# Sequential Swaps in a Nanobody Against Gll3109

## The target, its site and the starting binder

The target is Gll3109, a protein from Gloeobacterales; the chain used here may be only one of its domains.

Target sequence: MAKNKRTSQTPRQIPPGLPPVGPNRVVRLDPQAVLEAGNRVRIVDCRSASERRLMTIAGAVPFDARNFEINNPNKGVPVVCVSWLGGRSLVAAYRLAKQGYTAYDLKGGLAAWKTAGYPTIRAL

The site combines three stretches of the target: L35 to R40, I57 to G59, and W113 to I121, with I43 nearby. L35, A58, W113 and P119 offer a largely nonpolar surface, N39 offers hydrogen bonds, and E36 and R40 carry opposite charges.

The binder is a nanobody, a single antibody domain that reaches its target mainly through three loops, CDR1, CDR2 and CDR3. Both chains are numbered sequentially.

Starting binder sequence: DVQLQASGGGSVQAGGSLRLSCVASQNVDSFSLLGWYRQVPGSQRERVALIYYGVPNYAGSVEGRFTISRDNAKNSIYLQMNNLKPEDSAVYYCRAVNGGSYWGQGTQVTVSS

The predicted pose of the binder on its target:
Amino acid sequence: MAKNKRTSQTPRQIPPGLPPVGPNRVVRLDPQAVLEAGNRVRIVDCRSASERRLMTIAGAVPFDARNFEINNPNKGVPVVCVSWLGGRSLVAAYRLAKQGYTAYDLKGGLAAWKTAGYPTIRAL
Amino acid sequence: DVQLQASGGGSVQAGGSLRLSCVASQNVDSFSLLGWYRQVPGSQRERVALIYYGVPNYAGSVEGRFTISRDNAKNSIYLQMNNLKPEDSAVYYCRAVNGGSYWGQGTQVTVSS
């Protein structure tokens, strides 16, 4: 199957190795699954700008409730929402699911990511 | 389509060293994830060392003994494996992700005590 092009997107394109998720639902992913997906998911850091400046996940984009859809128009790429322990990000994930994204939440948040020893960066 | 060619496996005594190489058919900085997994018969492939958005990370069992690196001019990644132990014996696979997920063929590493 040609991996880089389907000219019409089907709803809910799930990368191999990720659990299915229905419309308007959110599934939590372990940090290992998110790491191993690479750019087949879009990590969305739902914490404040000052929190993100100190540390964020490599490759993450900020959650911008006003402009997220304009800045991330390809709804064929699932989103993984992140906060420190998963509370704020779960709310953001449900919001994105209602906008038509395939939405996951990082189980245990950035804290679990750090405990696993996975890469973070300064977002400045 | 991305092709990966792994090499450098072999047999070594415990405490020894090996260096694995993986050559990609395209530039290695184009991948969001790039690195090494290993598998023993009857188990799932497990992460050994990855470069994730340019940042290395290691399984706890190999940290301090293994070093992942890349050479963009040669479209290659390497795994330097020092202080090898019998439990490091496995088939080692390189992997790359950039929209798709690609695997190299395995290279056998055997560490005898």

In the starting model, CDR2 covers the nonpolar surface with L50, Y52, Y53, V55 and N57. S32 in CDR1 and N98 and G99 in CDR3 hydrogen-bond to N39, while R95 in CDR3 bonds to the backbone of E36.

The structures and the outcomes below are all computed; none has been measured. Each variant is compared with the reference, the best design so far.

## Y52F + Y53W

Within the nanobody, the Y52F + Y53W change is predicted to increase affinity for the target, and the variant becomes the reference. Both positions lie in CDR2. F52 keeps all of Y52's neighbors (L35, A58, W113 and P119), and W53 keeps those of Y53 (N39, A58 and G59). The contacts therefore do not explain the gain. One inference is that less polar aromatic side chains suit this surface better, though the pair does not show which swap matters.

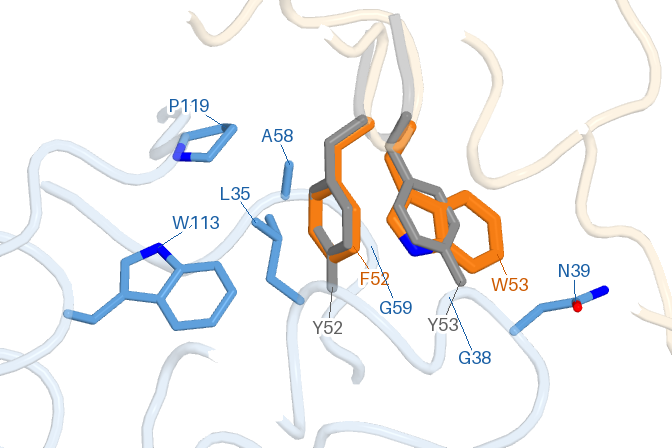
Close-up of Y52F + Y53W near target residues L35, N39, A58, W113 and P119, with the old side chains gray, the new ones orange and the target's residues blue. Only one of the repeated predictions is pictured each time, with dashes for its possible hydrogen bonds; some don't hold up in repeat predictions, and the text doesn't count them.

## L50F + R95K

Grafting L50F + R95K onto the reference is predicted to loosen its grip on the target greatly, so neither swap is kept. In CDR2, F50 still touches L35 and adds P119. In CDR3, K95 keeps the salt bridge to E36 but loses R95's hydrogen bond to that residue's backbone. Contacts from L33 and Y37 to E36 also vanish, as does a hydrogen bond from S32 to N39. Lysine keeps the positive charge but has fewer hydrogen-bonding groups than arginine, which may contribute; the swaps are not separated.

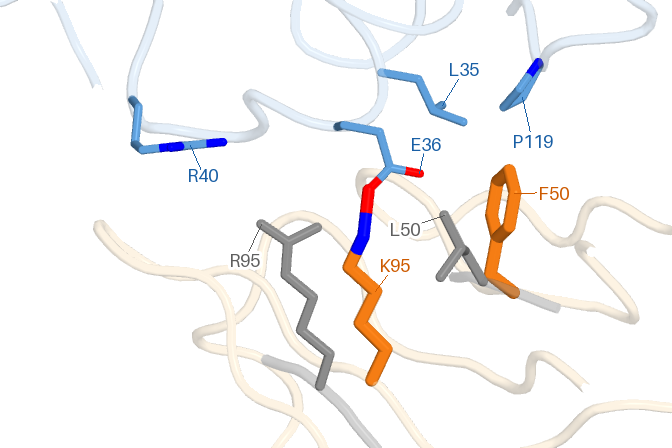
Close-up of L50F + R95K, with target residues L35, E36, R40 and P119.

## F52L + S101Y

F52L + S101Y was evaluated for its effect on binding to the target, and the computed call is strongly unfavorable. The reference stands. F52 lies against L35, A58, W113 and P119, whereas S101, in CDR3, only grazes R40. The variant's modelled pose is too uncertain to supply new contacts for either residue. Leucine is nonpolar but lacks phenylalanine's aromatic ring, a possible reason for the loss, although S101Y may share in it.

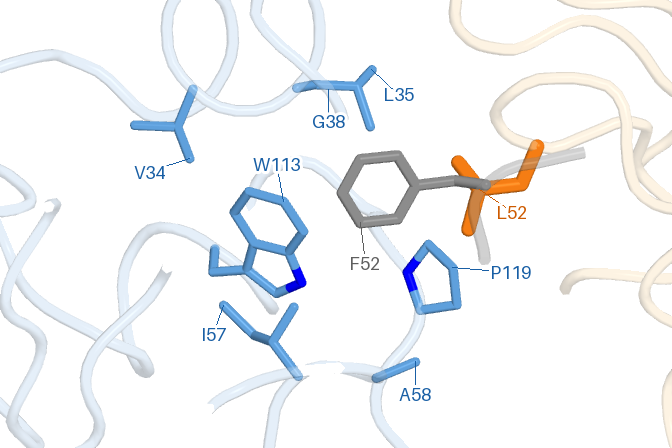
Close-up of F52L, from the F52L + S101Y variant, with target residues L35, A58, W113 and P119 among those drawn.

## V28I + G99Y

V28I + G99Y likely makes the nanobody, relative to the reference, a tighter binder by prediction, and both swaps are carried forward. Residue 28, in CDR1, has no steady target contact before or after. In CDR3, G99 gives up a backbone hydrogen bond to N39, and Y99 instead rests against N39 and R40. Elsewhere, the backbones of S30 and S32 gain hydrogen bonds to N39, and R47 gains one to the backbone of A116, while L33 and Y37 leave E36. The tyrosine's added contact surface is a plausible source of the gain, but V28I is not ruled out.

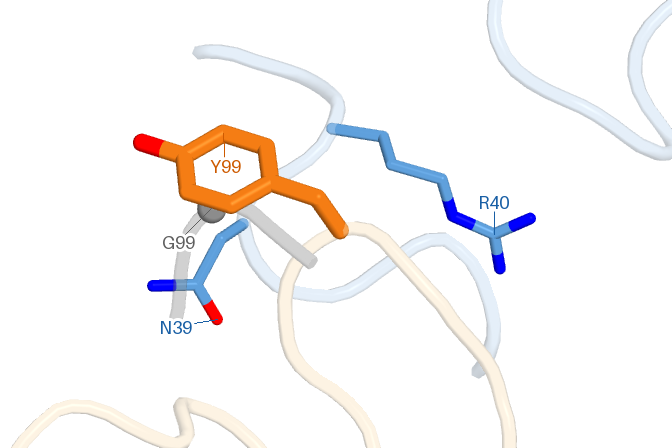
Close-up of G99Y, from the V28I + G99Y variant, with target residues N39 and R40.

## F31L

Once F31L is in the sequence, predicted affinity is far lower, and F31 stays. This CDR1 residue only brushes N39 in the reference, and L31 has no steady target contact. The larger changes lie around it: the backbone hydrogen bonds from S30 and S32 to N39 disappear, as does the bond from R47 to the backbone of A116. R95 also moves close to the like-charged R40. The aromatic ring may help hold CDR1 in place, an inference drawn from these indirect losses.

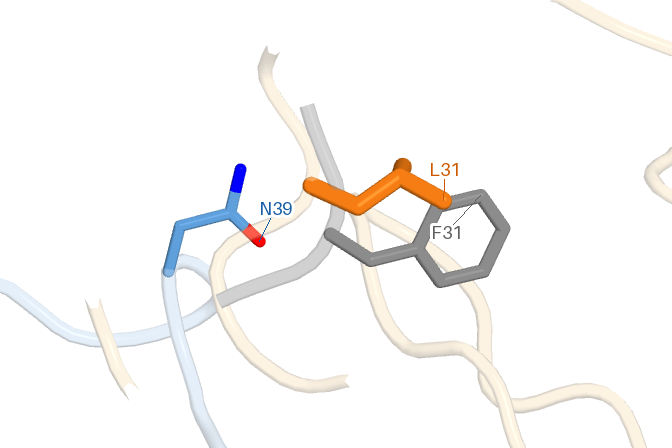
Close-up of F31L, with target residue N39.

## V55F + V97R

Should V55F + V97R be adopted, the target is predicted to be held much more weakly; the reference is unchanged. In CDR2, V55 sits against A58, P119 and I121. In CDR3, V97 lightly touches the stretch from E36 to R40. With both swaps in place, the model gives no dependable placement for either new side chain. Arginine brings a positive charge near R40, which could be unfavorable, but the larger F55 is an equally open explanation.

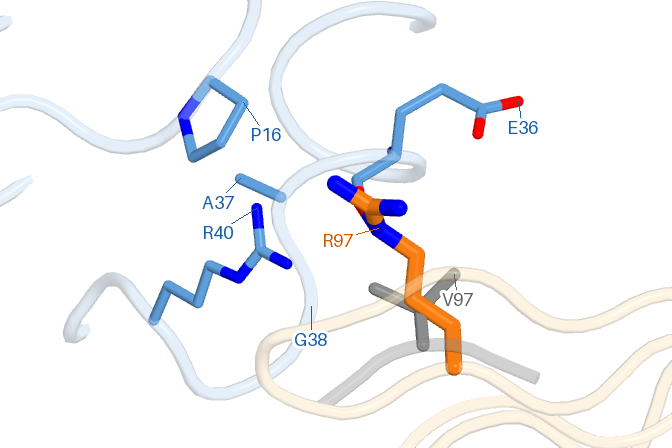
Close-up of V97R, from the V55F + V97R variant, with target residues E36, A37, G38 and R40 among those drawn.

## W53Y

Within the nanobody, the W53Y change is predicted to decrease affinity for the target sharply, so W53 remains. Y53 still touches N39, A58 and G59, and its side chain even gains a hydrogen bond to the backbone of N39. Against that, S30 and S32 lose their backbone hydrogen bonds to N39, and L33 loses L35. Tyrosine's smaller aromatic surface may serve this CDR2 position less well than tryptophan's, and the new hydrogen bond does not make up the difference.

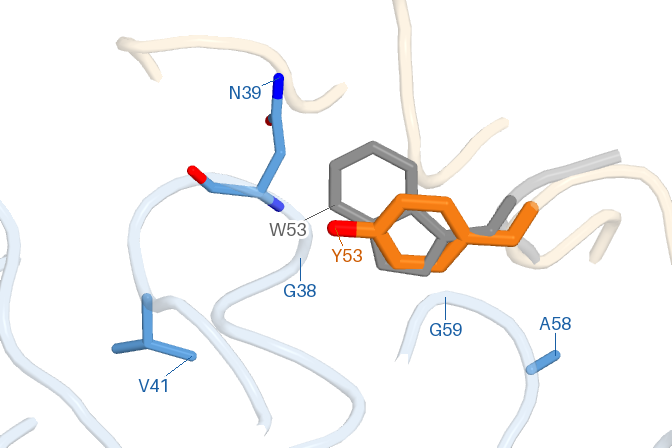
Close-up of W53Y, with target residues N39, A58 and G59 among those drawn.

## F52L + V97L

Grafting F52L + V97L onto the reference is predicted to loosen its grip on the target greatly, and neither swap is retained. F52 spans L35, A58, W113 and P119, while V97 makes only light contact with E36 through R40. The variant again lacks a reliable pose, so its contacts cannot be read. Loss of the aromatic ring at position 52 is a reasonable suspect, but V97L cannot be cleared.

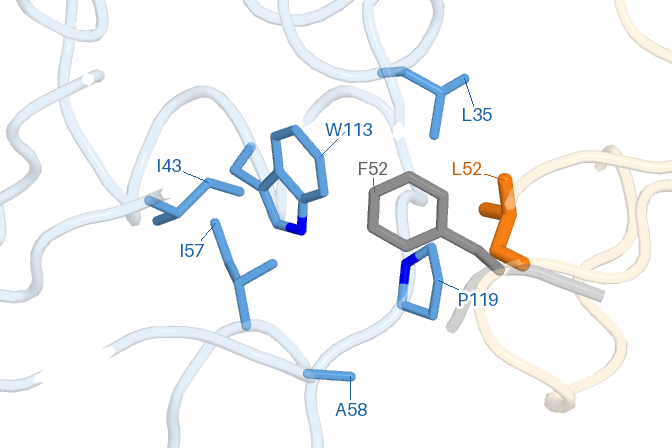
Close-up of F52L, from the F52L + V97L variant, with target residues L35, A58, W113 and P119 among those drawn.

## N57S + V97I

N57S + V97I was evaluated for its effect on binding to the target, and the computed call is neutral; the reference is kept. In CDR2, the N57 side chain hydrogen-bonds to the backbone of G117 and touches Y118 and P119. S57 keeps only P119. In CDR3, I97 rests firmly against E36, where V97 had only light contacts. A loss at one position may offset a gain at the other, but this pair alone cannot show it.

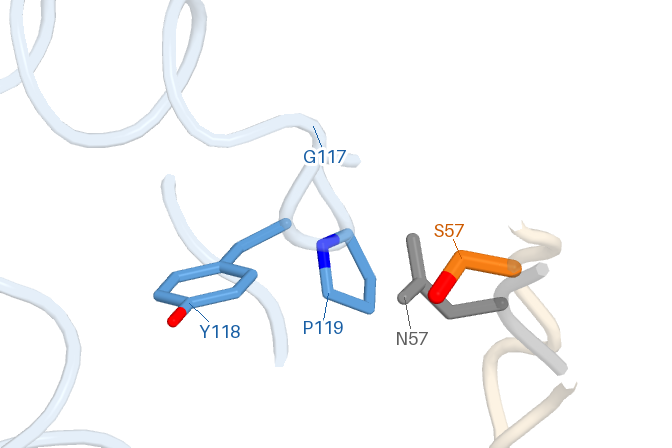
Close-up of N57S, from the N57S + V97I variant, with target residues G117, Y118 and P119.

## L33F

L33F likely makes the nanobody, relative to the reference, a much looser binder by prediction, and L33 is retained. F33, in CDR1, keeps L35 and adds E36. Other contacts give way: S32 leaves G38, W53 leaves N39, and R47 loses its hydrogen bond to the backbone of A116. The bulkier ring may disturb its surroundings, so a gain in local contact does not become a gain overall.

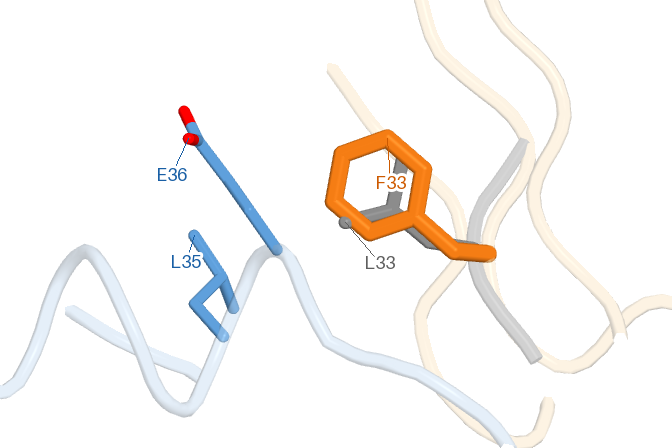
Close-up of L33F, with target residues L35 and E36.

## V55F

Once V55F is in the sequence, predicted affinity is far lower, and V55 stays. F55 touches the same target residues as V55: A58, P119 and I121. The losses fall elsewhere, as R47 gives up A116 and Y118, and R95 no longer rests against E36 and comes close to R40. Phenylalanine's extra size is probably poorly accommodated here. The swap is harmful by itself in the model, so V97R is not needed to explain the earlier V55F + V97R result.

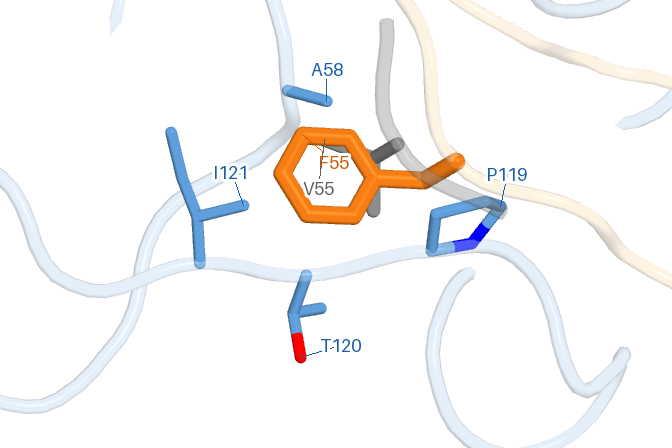
Close-up of V55F, with target residues A58, P119 and I121 among those drawn.

## F52V + V97I

Should F52V + V97I be adopted, the target is predicted to be held much more weakly, so the reference does not change. F52 covers L35, A58, W113 and P119 in CDR2, and V97 lightly touches E36 through R40 in CDR3. No trustworthy arrangement emerges for V52 or I97. Valine is smaller than phenylalanine and not aromatic, which may leave the nonpolar surface poorly covered.

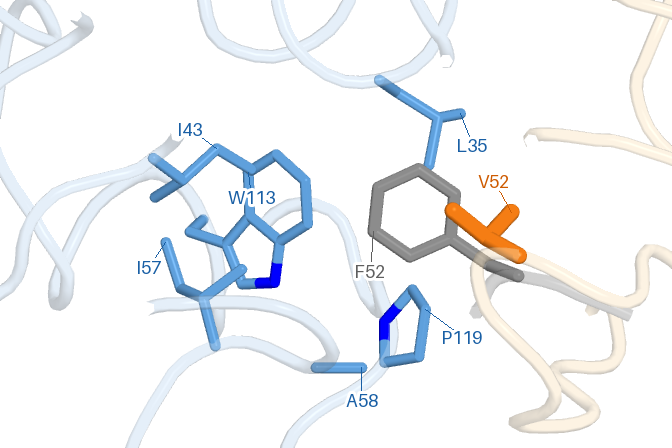
Close-up of F52V, from the F52V + V97I variant laid onto the earlier design's pose, with target residues L35, A58, W113 and P119 among those drawn.

## V97I

Within the nanobody, the V97I change is predicted to increase affinity for the target, and I97 is carried forward. V97's light touches along E36 to R40 give way to a firmer contact between I97 and E36. Isoleucine's slightly larger nonpolar side chain probably explains this. The result also suggests that N57S offset a benefit in the N57S + V97I variant, and that F52V was the damaging half of F52V + V97I.

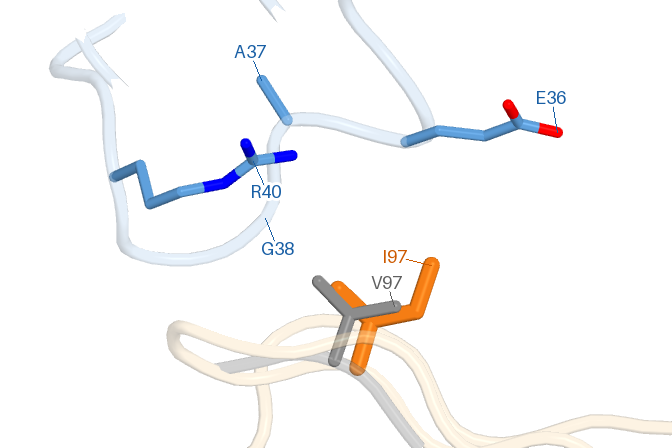
Close-up of V97I, with target residues E36, A37, G38 and R40.

## S32K + N98F

Grafting S32K + N98F onto the reference is predicted to loosen its grip on the target greatly, and both original residues stay. In CDR1, the S32 side chain hydrogen-bonds to N39; K32 retains only the backbone hydrogen bond and rests against N39. In CDR3, F98 also touches N39 but loses N98's backbone-to-backbone hydrogen bond. W53 leaves N39 as well. Fewer hydrogen bonds to a polar residue may account for the loss, with the two swaps unseparated.

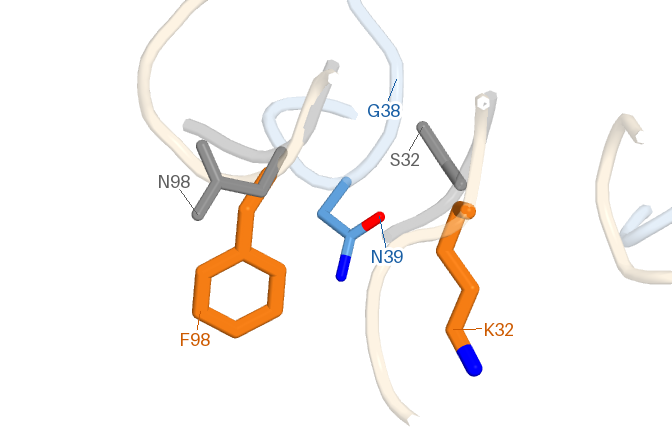
Close-up of S32K + N98F, with target residues G38 and N39.

## L50S + R95H

L50S + R95H was evaluated for its effect on binding to the target, and the computed call is strongly unfavorable; the reference remains. L50 contacts L35, and R95 both rests against E36 and forms a salt bridge with it. The variant has no pose clear enough to show what replaces them. Serine is small and polar beside a nonpolar leucine, and histidine is usually less positively charged than arginine, so either swap could contribute.

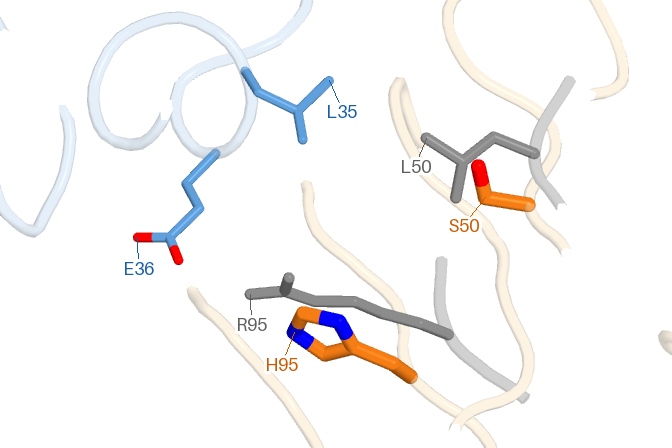
Close-up of L50S + R95H, with target residues L35 and E36.

## F52M + N98L

F52M + N98L likely makes the nanobody, relative to the reference, a much looser binder by prediction, and neither swap is adopted. F52 holds its place against L35, A58, W113 and P119, and N98 shares a backbone-to-backbone hydrogen bond with N39. The model cannot place M52 or L98 with confidence. Methionine is nonpolar but not aromatic, a possible reason for the loss, although N98L may also contribute.

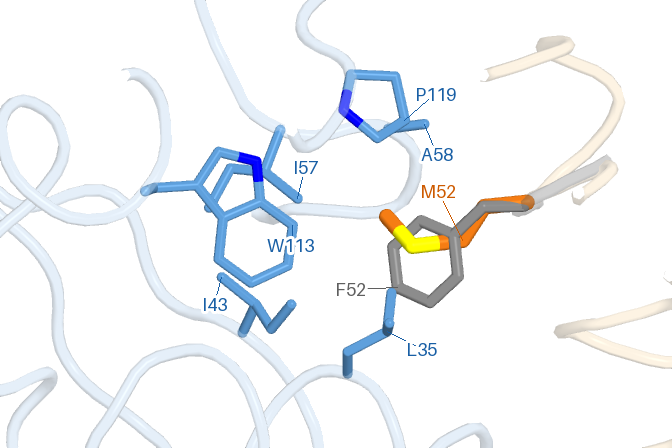
Close-up of F52M, from the F52M + N98L variant, with target residues L35, A58, W113 and P119 among those drawn.

## The final design

The best design carries V28I + Y52F + Y53W + V97I + G99Y and is predicted to bind far better than the starting nanobody.

Final binder sequence: DVQLQASGGGSVQAGGSLRLSCVASQNIDSFSLLGWYRQVPGSQRERVALIFWGVPNYAGSVEGRFTISRDNAKNSIYLQMNNLKPEDSAVYYCRAINYGSYWGQGTQVTVSS

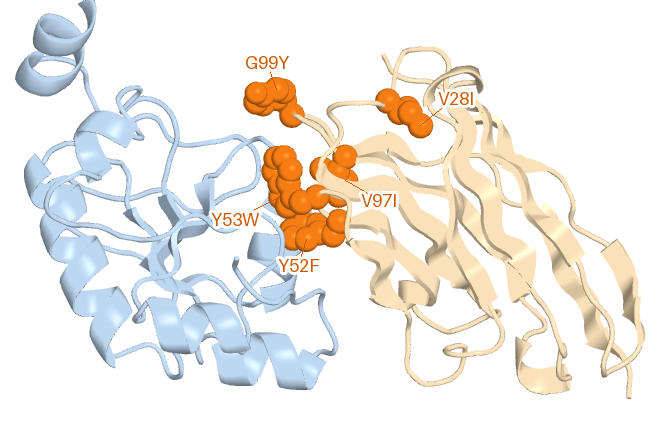
The whole final complex, with the target pale blue, the binder pale orange and the side chains that differ from the start shown as orange spheres.

## What this target wants from a binder

The predictions favor an aromatic, mostly nonpolar CDR2. Position 52 appears to need phenylalanine against L35, A58, W113 and P119: leucine, valine and methionine all accompany large predicted losses, and the valine case is the clearest because V97I helps by itself. Tryptophan is favored over tyrosine at 53. Position 55 favors compact valine over phenylalanine, and asparagine at 57 seems preferable to serine.

Around N39, the predictions favor keeping S32 and N98, whose hydrogen bonds suit a polar residue, although they were changed together. Y99 probably helps there too, but it arrived with V28I. F31 and L33 are best left alone, since single swaps at either disturb contacts elsewhere.

Near E36, isoleucine is favored at 97. Arginine at 95 offers both charge and contact, and leucine at 50 suits L35, but those two positions were only changed together, so their separate importance remains open. The main things to avoid are losing the ring at 52, adding bulk at 33 or 55, and judging a swap by its local contacts alone.